Student: The target is a PucR C-terminal helix-turn-helix domain-containing protein from Mycobacteriaceae.

Target sequence: MALEAPEQRDSNVRVFDDSMLGIAAVSAPEVTRKLSEITLGPFNALPSDERLILSETFAVWLDHNGSISEAAAALFCHPNTVRNRLRRIEEHTGRSLTAPRELAELCLAFEIAKRTAS

Starting minibinder sequence: NPAEKEKIVRKLRKEIRKIVKLLKKIKGSPALKELFEEAKGIAQDVDAVLDAYDEAADGPGGPPPPPPTLEELEEALEVAKTLVPEMTAALAAA

All structures and binding outcomes here are computed predictions, not laboratory measurements.

The first variant is V20I. Binder V20, in helix 1, rests against target F76. What does a slightly larger side chain do?

Tutor: Predicted binding is much weaker than for the starting design, which remains the running best. No reliable bound arrangement emerges, so contacts cannot explain the loss. Perhaps there is little room for an extra carbon beside that ring.

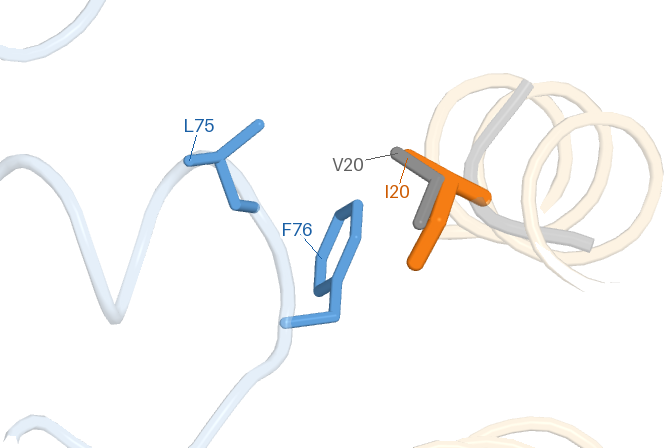
Binder mutation V20I near target L75 and F76, with the old side chain gray, the new one orange and target residues blue. The close-ups each come from a single predicted structure, whose polar contacts are dashed; the description keeps to bonds found in a majority of the models.

Student: What about R17Q, D51L, E55D and P60L together? Binder R17 lies against target L52 and I53 and forms a salt bridge with E56. In binder helix 2, D51 and E55 hydrogen-bond to target T81 and N84 respectively, while the binder's loop residue P60 grazes target R87.

Tutor: This variant has far weaker predicted binding. Q17 keeps only target I53, L51 meets target H78 and N80, and D55 and L60 retain the earlier contacts. Binder D47 also loses its salt bridge to target R85. The lost polar pairings may matter, but no single mutation can be blamed.

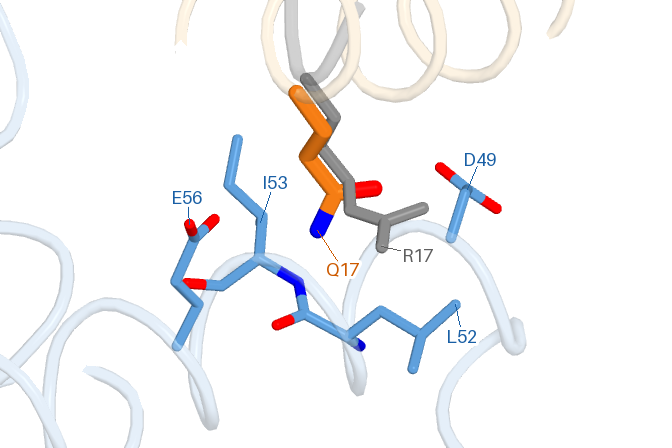
Binder mutation R17Q with target D49, L52, I53 and E56.

Student: Next come R10Q, R13A, A43H and E55L. Binder R10 touches target P47 and D49, and binder R13 forms salt bridges with target D49 and E50. A43 just reaches target F76, and E55 bonds to target N84.

Tutor: Binding is predicted to be much weaker, and the binder's placement is uncertain. Removing two arginines facing an acidic patch could contribute, as could crowding at position 43.

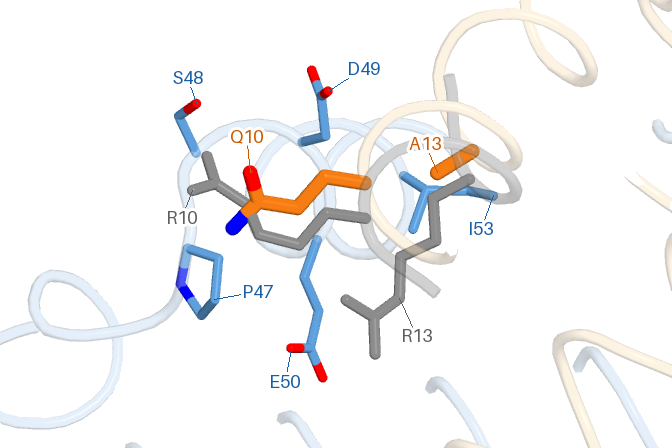
Binder mutations R13A and R10Q with target P47, D49, E50 and I53.

Student: Suppose helix 1 takes E6W, R13H, K14R and R17L. Binder E6 skims target P47, K14 leans on target D49, and the two arginines pair with target D49, E50 and E56.

Tutor: Predicted binding weakens sharply. There is no dependable complex to inspect, but mostly neutral histidine and nonpolar leucine are probably poor substitutes in those salt bridges.

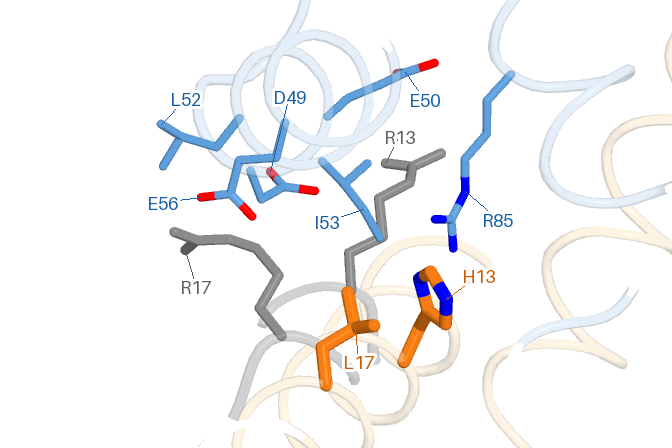
Binder mutations R13H and R17L, laid onto the earlier pose, near target D49, E50, I53 and E56.

Student: How does A43N fare alone? That helix 2 alanine makes only glancing contact with target F76.

Tutor: Predicted binding is stronger, and this becomes the running best. N43 hydrogen-bonds to the backbone of target F76. Its amide likely helps by giving this target loop a polar partner, which a methyl group cannot do.

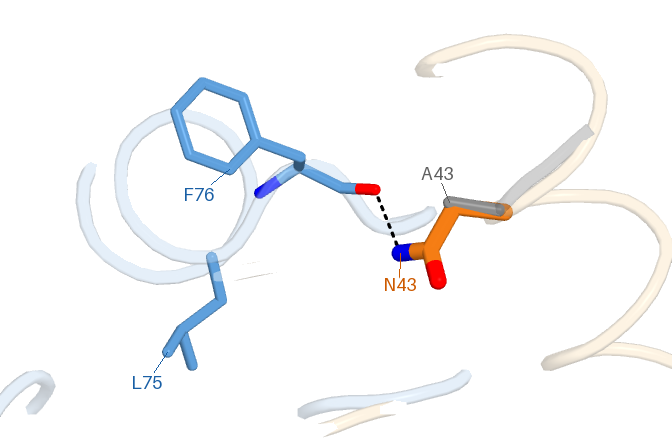
Binder mutation A43N beside target L75 and F76.

Student: With N43 carried forward, consider F36I, D47A, L50F and D51L in helix 2. Binder F36 touches target F76, D47 meets target T81 and pairs with R85, L50 has no consistent partner, and D51 bonds to target T81.

Tutor: The result is far weaker predicted binding, with no trustworthy placement. The variant removes two polar side chains and an aromatic contact at once, and any of those losses might matter.

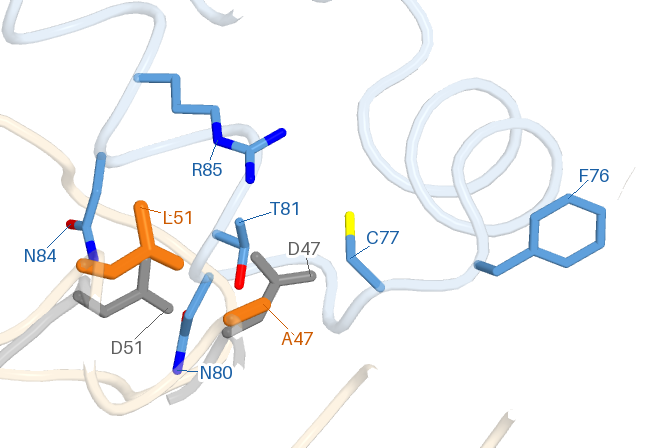
Binder mutations D51L and D47A, laid onto the earlier pose, near target N80, T81, N84 and R85.

Student: And D54S? Binder D54, in helix 2, lies against target R88 but also near the like charge of target E50.

Tutor: Predicted binding is about the same, so D54 stays. Serine hardly reaches target R88, and binder D51 switches its hydrogen bond from target T81 to N84. Reduced repulsion may offset the reduced contact.

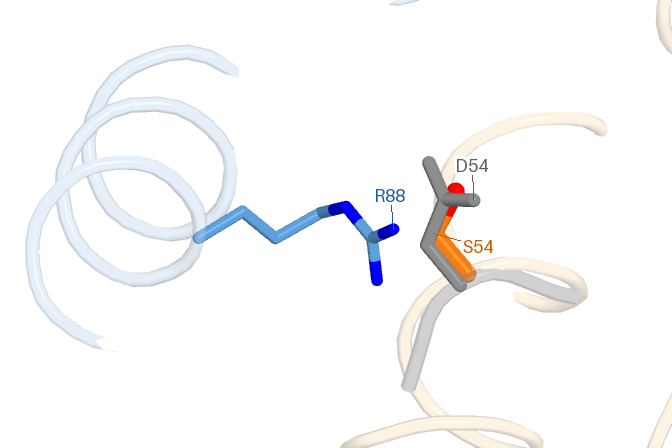
Binder mutation D54S beside target R88.

Student: Another variant combines R10K, D47Y, D51K and D54Y. Binder R10 now has a salt bridge to target D49, while the three aspartates engage target R85, T81 and R88 respectively.

Tutor: Much weaker binding is predicted, and the geometry is unresolved. Two bulky rings and a new positive charge plausibly suit this arginine-rich target helix poorly.

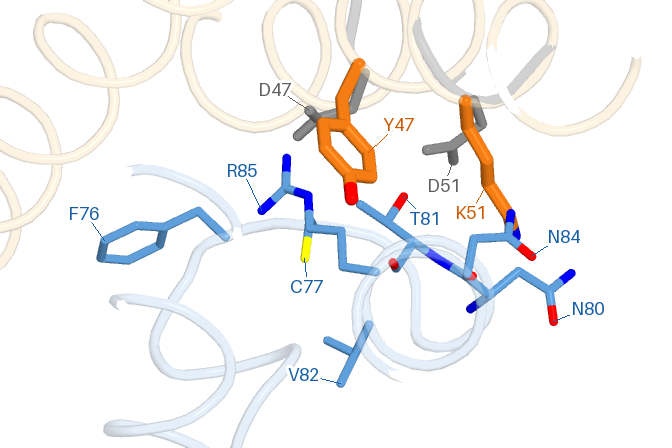
Binder mutations D47Y and D51K, laid onto the earlier pose, near target T81, N84 and R85.

Student: What happens with N43R, replacing the asparagine that bonds to the backbone of target F76?

Tutor: It makes predicted binding far weaker, leaving no credible bound structure. Arginine may be too long to reproduce that bond, and its charge may be unwelcome near target R85.

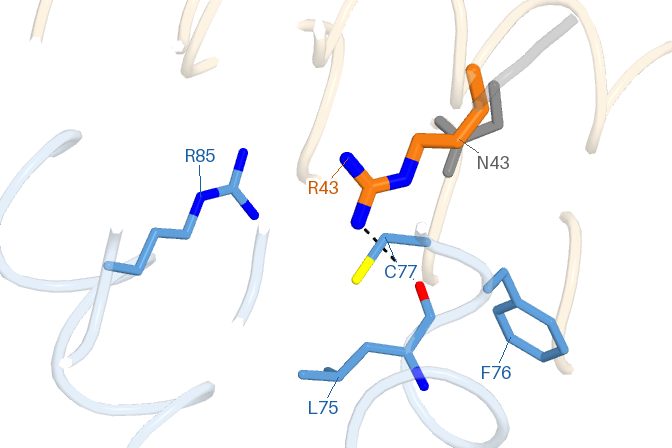
Binder mutation N43R with target L75, F76, C77 and R85.

Student: Now take R10S, K24R, K81R and A94Q. Binder R10 pairs with target D49, and K24, also in helix 1, rests on target F76. Binder K81 in helix 3 and the terminal A94 have no steady partners.

Tutor: Together they give stronger predicted binding, and all four enter the running best. S10 hydrogen-bonds to target D49, R24 still lies on target F76, and the other two remain unengaged. Binder E55 trades its bond to target N84 for a salt bridge with R87, while binder D51 shifts its bond from target T81 to N84. The mutations at the interface seem the likelier contributors, but none is isolated.

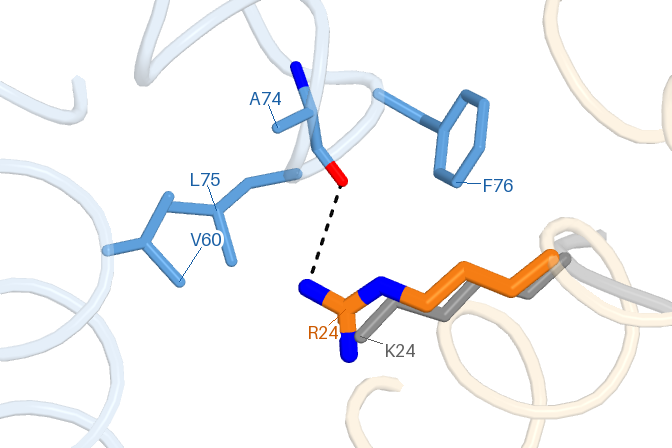
Binder mutation K24R with target V60, A74, L75 and F76.

Student: On that background, what does D54G do? The aspartate still touches target R88 and sits near target E50.

Tutor: Predicted binding is weaker, so glycine is not kept. G54 has no lasting target contact, though binder E55 regains its bond to target N84. Since serine gives up most of the same contact without a penalty, glycine's tendency to loosen helices may be the better explanation.

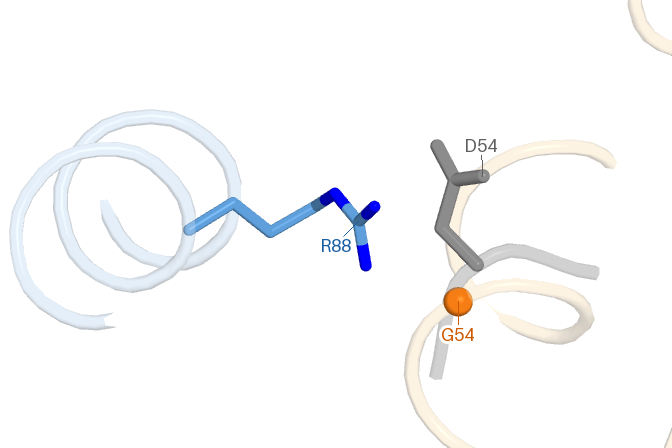
Binder mutation D54G beside target R88.

Student: D47N swaps a helix 2 carboxylate for an amide, where the binder has a salt bridge to target R85. How does that turn out?

Tutor: Predicted binding strengthens, and N47 joins the running best. It hydrogen-bonds to target R85 and sits against T81. Elsewhere, binder N43 adds a bond to the backbone of target L75, Q44 reaches target H78, and binder K14 replaces R13 in the salt bridge to target D49. The neutral amide may preserve a polar link while letting helix 2 settle better against the target loop.

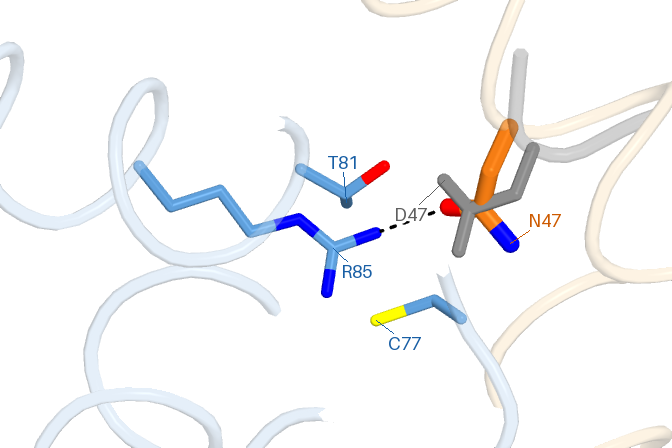
Binder mutation D47N with target C77, T81 and R85.

Student: What about D58A? Binder D58, late in helix 2, forms a salt bridge with target R88 but lies near the negative target E91.

Tutor: There is essentially no change in predicted binding, and D58 is retained. Alanine makes no consistent target contact, so the lost attraction and lost repulsion may roughly cancel.

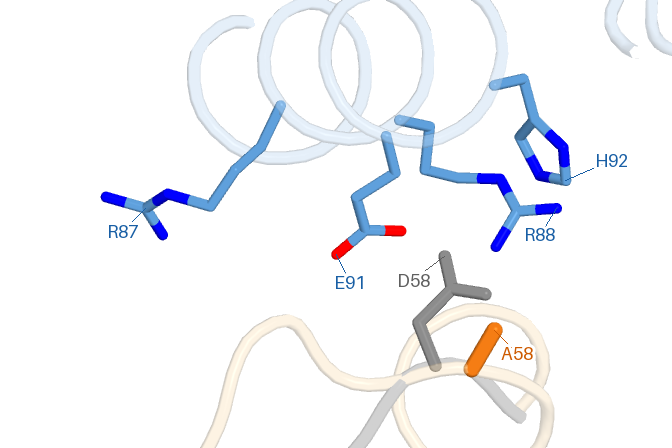
Binder mutation D58A with target R87, R88, E91 and H92.

Student: Consider E6F, L23A, L50Q and E55M. Binder E6 is near the like charge of target E50, and L23 in helix 1 contacts target F76. L50 brushes target I53 and R85, and E55 lightly touches target N84 and R87.

Tutor: Predicted binding becomes much weaker, with no well-defined complex. Trimming L23 might open the cradle around target F76, and a polar residue at binder position 50 might disturb helix packing, but neither idea is tested separately.

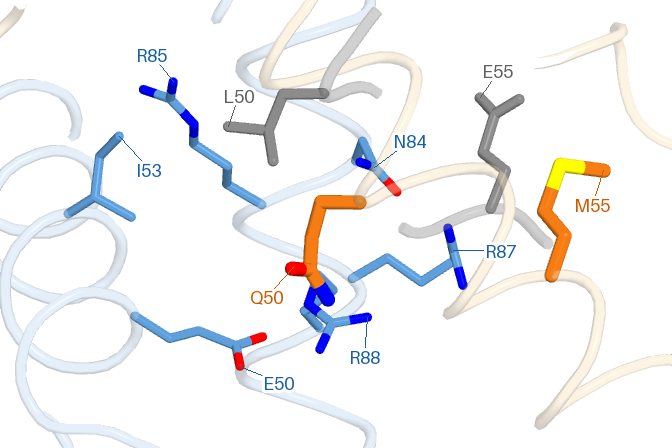
Binder mutations L50Q and E55M, laid onto the earlier pose, near target I53, N84, R85 and R87.

Student: How do R17V, L23F, R24K and D54H do? Binder R17 spans target L52, I53 and E56, L23 and R24 touch target F76, and D54 meets target R88.

Tutor: They give weaker predicted binding than the running best. V17 keeps target L52 and I53 but loses the salt bridge to E56, which binder K24 takes up. F23 and K24 both contact target F76, and H54 contacts target R88. Binder I16 loses target I53, so thinner packing along helix 1 is one possible cause.

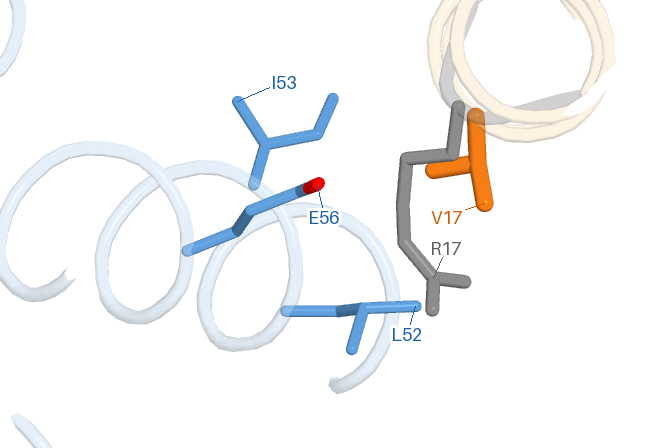
Binder mutation R17V with target L52, I53 and E56.

Student: Then there are S10Y, R17K, D51T and D54P. The original binder residues hydrogen-bond to target D49, pair with E56, hydrogen-bond to T81 and touch R88, in that order.

Tutor: Here predicted binding is far weaker, and the new contacts cannot be assigned reliably. Proline is a reasonable suspect because it interrupts a helix's backbone hydrogen bonds, although three other interface residues change with it.

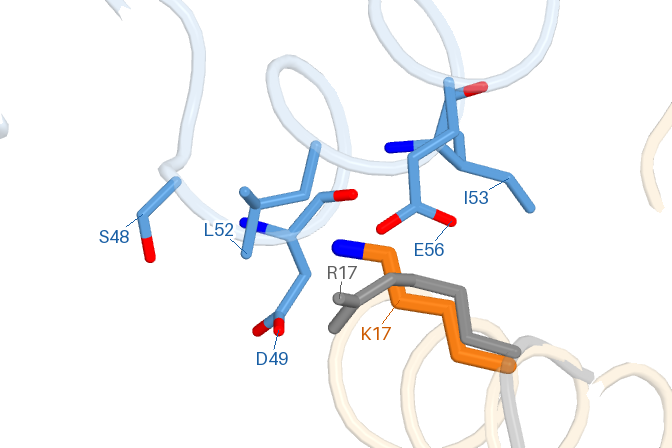
Binder mutation R17K, laid onto the earlier pose, near target D49, L52, I53 and E56.

Student: D58E keeps the charge but lengthens the side chain that pairs with target R88 near E91. What follows?

Tutor: Predicted binding holds roughly level, and the running best is unchanged. E58 has no steady partner, and binder Q44 loses contact with target H78. Taken with the alanine variant, this suggests the salt bridge at position 58 adds little overall.

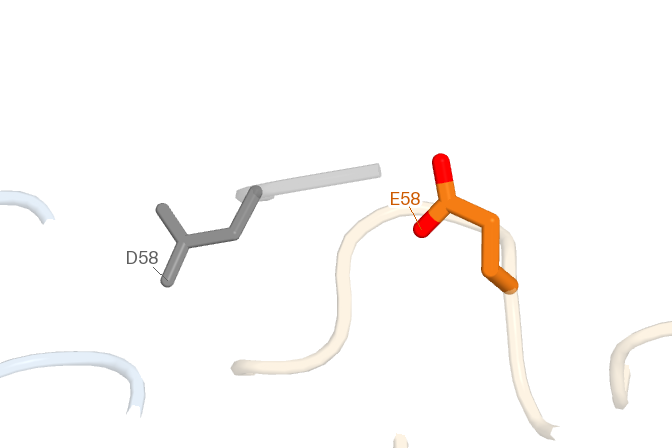
Binder mutation D58E, with the old binder laid onto the new pose and no target residue close enough to draw.

Student: What of L23Y, R24Y, F36L and D51N? The first three binder positions all touch target F76, and D51 hydrogen-bonds to target T81.

Tutor: The combination leaves predicted binding much weaker. Both tyrosines contact target F76, Y24 bonds to the backbone of target A74, and N51 touches target T81 while bonding to N84. However, L36 has no steady contact, binder K27 leaves target F76, and N43 loses its bond to that residue's backbone. Disturbing this cluster may outweigh the new bonds.

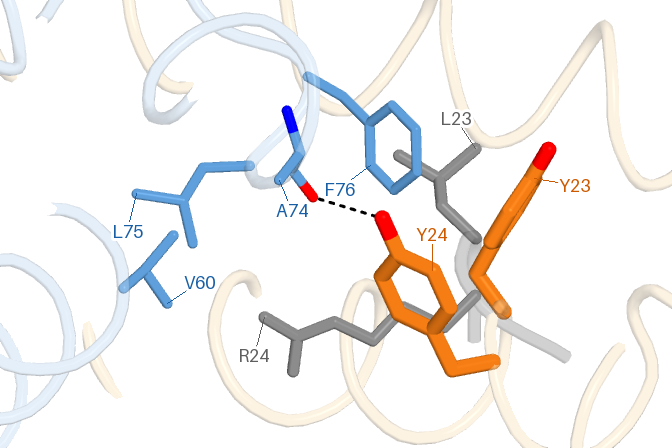
Binder mutations R24Y and L23Y with target V60, A74, L75 and F76.

Student: Which design comes out best overall?

Tutor: The one carrying R10S, K24R, A43N, D47N, K81R and A94Q. Its predicted binding is far stronger than the starting design's, and its interface is modelled with confidence.

Final sequence: NPAEKEKIVSKLRKEIRKIVKLLRKIKGSPALKELFEEAKGINQDVNAVLDAYDEAADGPGGPPPPPPTLEELEEALEVARTLVPEMTAALAAQ

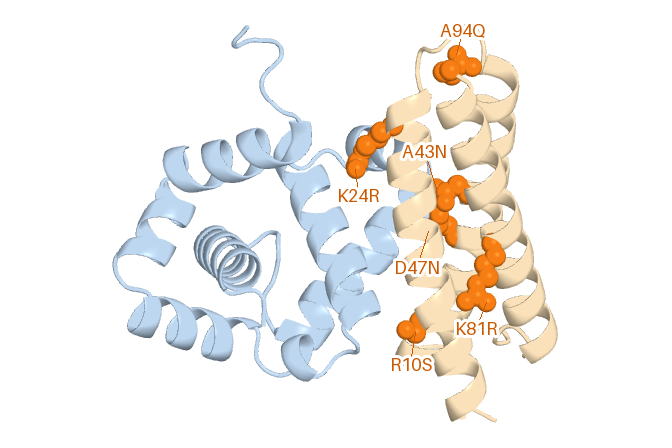
The whole final complex, with the target pale blue, the binder pale orange and side chains that differ from the start as orange spheres.

Student: So what does this target want from a binder?

Tutor: The predictions favor a close-fitting cradle for target F76, built from the binder's hydrophobic V20, L23 and F36 and the long side chains of R24, K27 and K40. Beside it, they favor short, neutral amides: N43 for the backbone of target L75 and F76, and N47 for target T81 and R85. Each asparagine is supported by a single-mutation variant.

Along helix 1, they favor positive R13, K14 and R17 opposite target E50, D49 and E56, while serine suffices at position 10. Keeping binder D51 against target T81 also looks sensible, though the evidence for all these positions comes from combined mutations. The charges at binder positions 54 and 58 appear dispensable.

The predictions argue against isoleucine at 20, arginine at 43, glycine and probably proline at 54, and replacing several residues of the cradle or the polar contacts at once.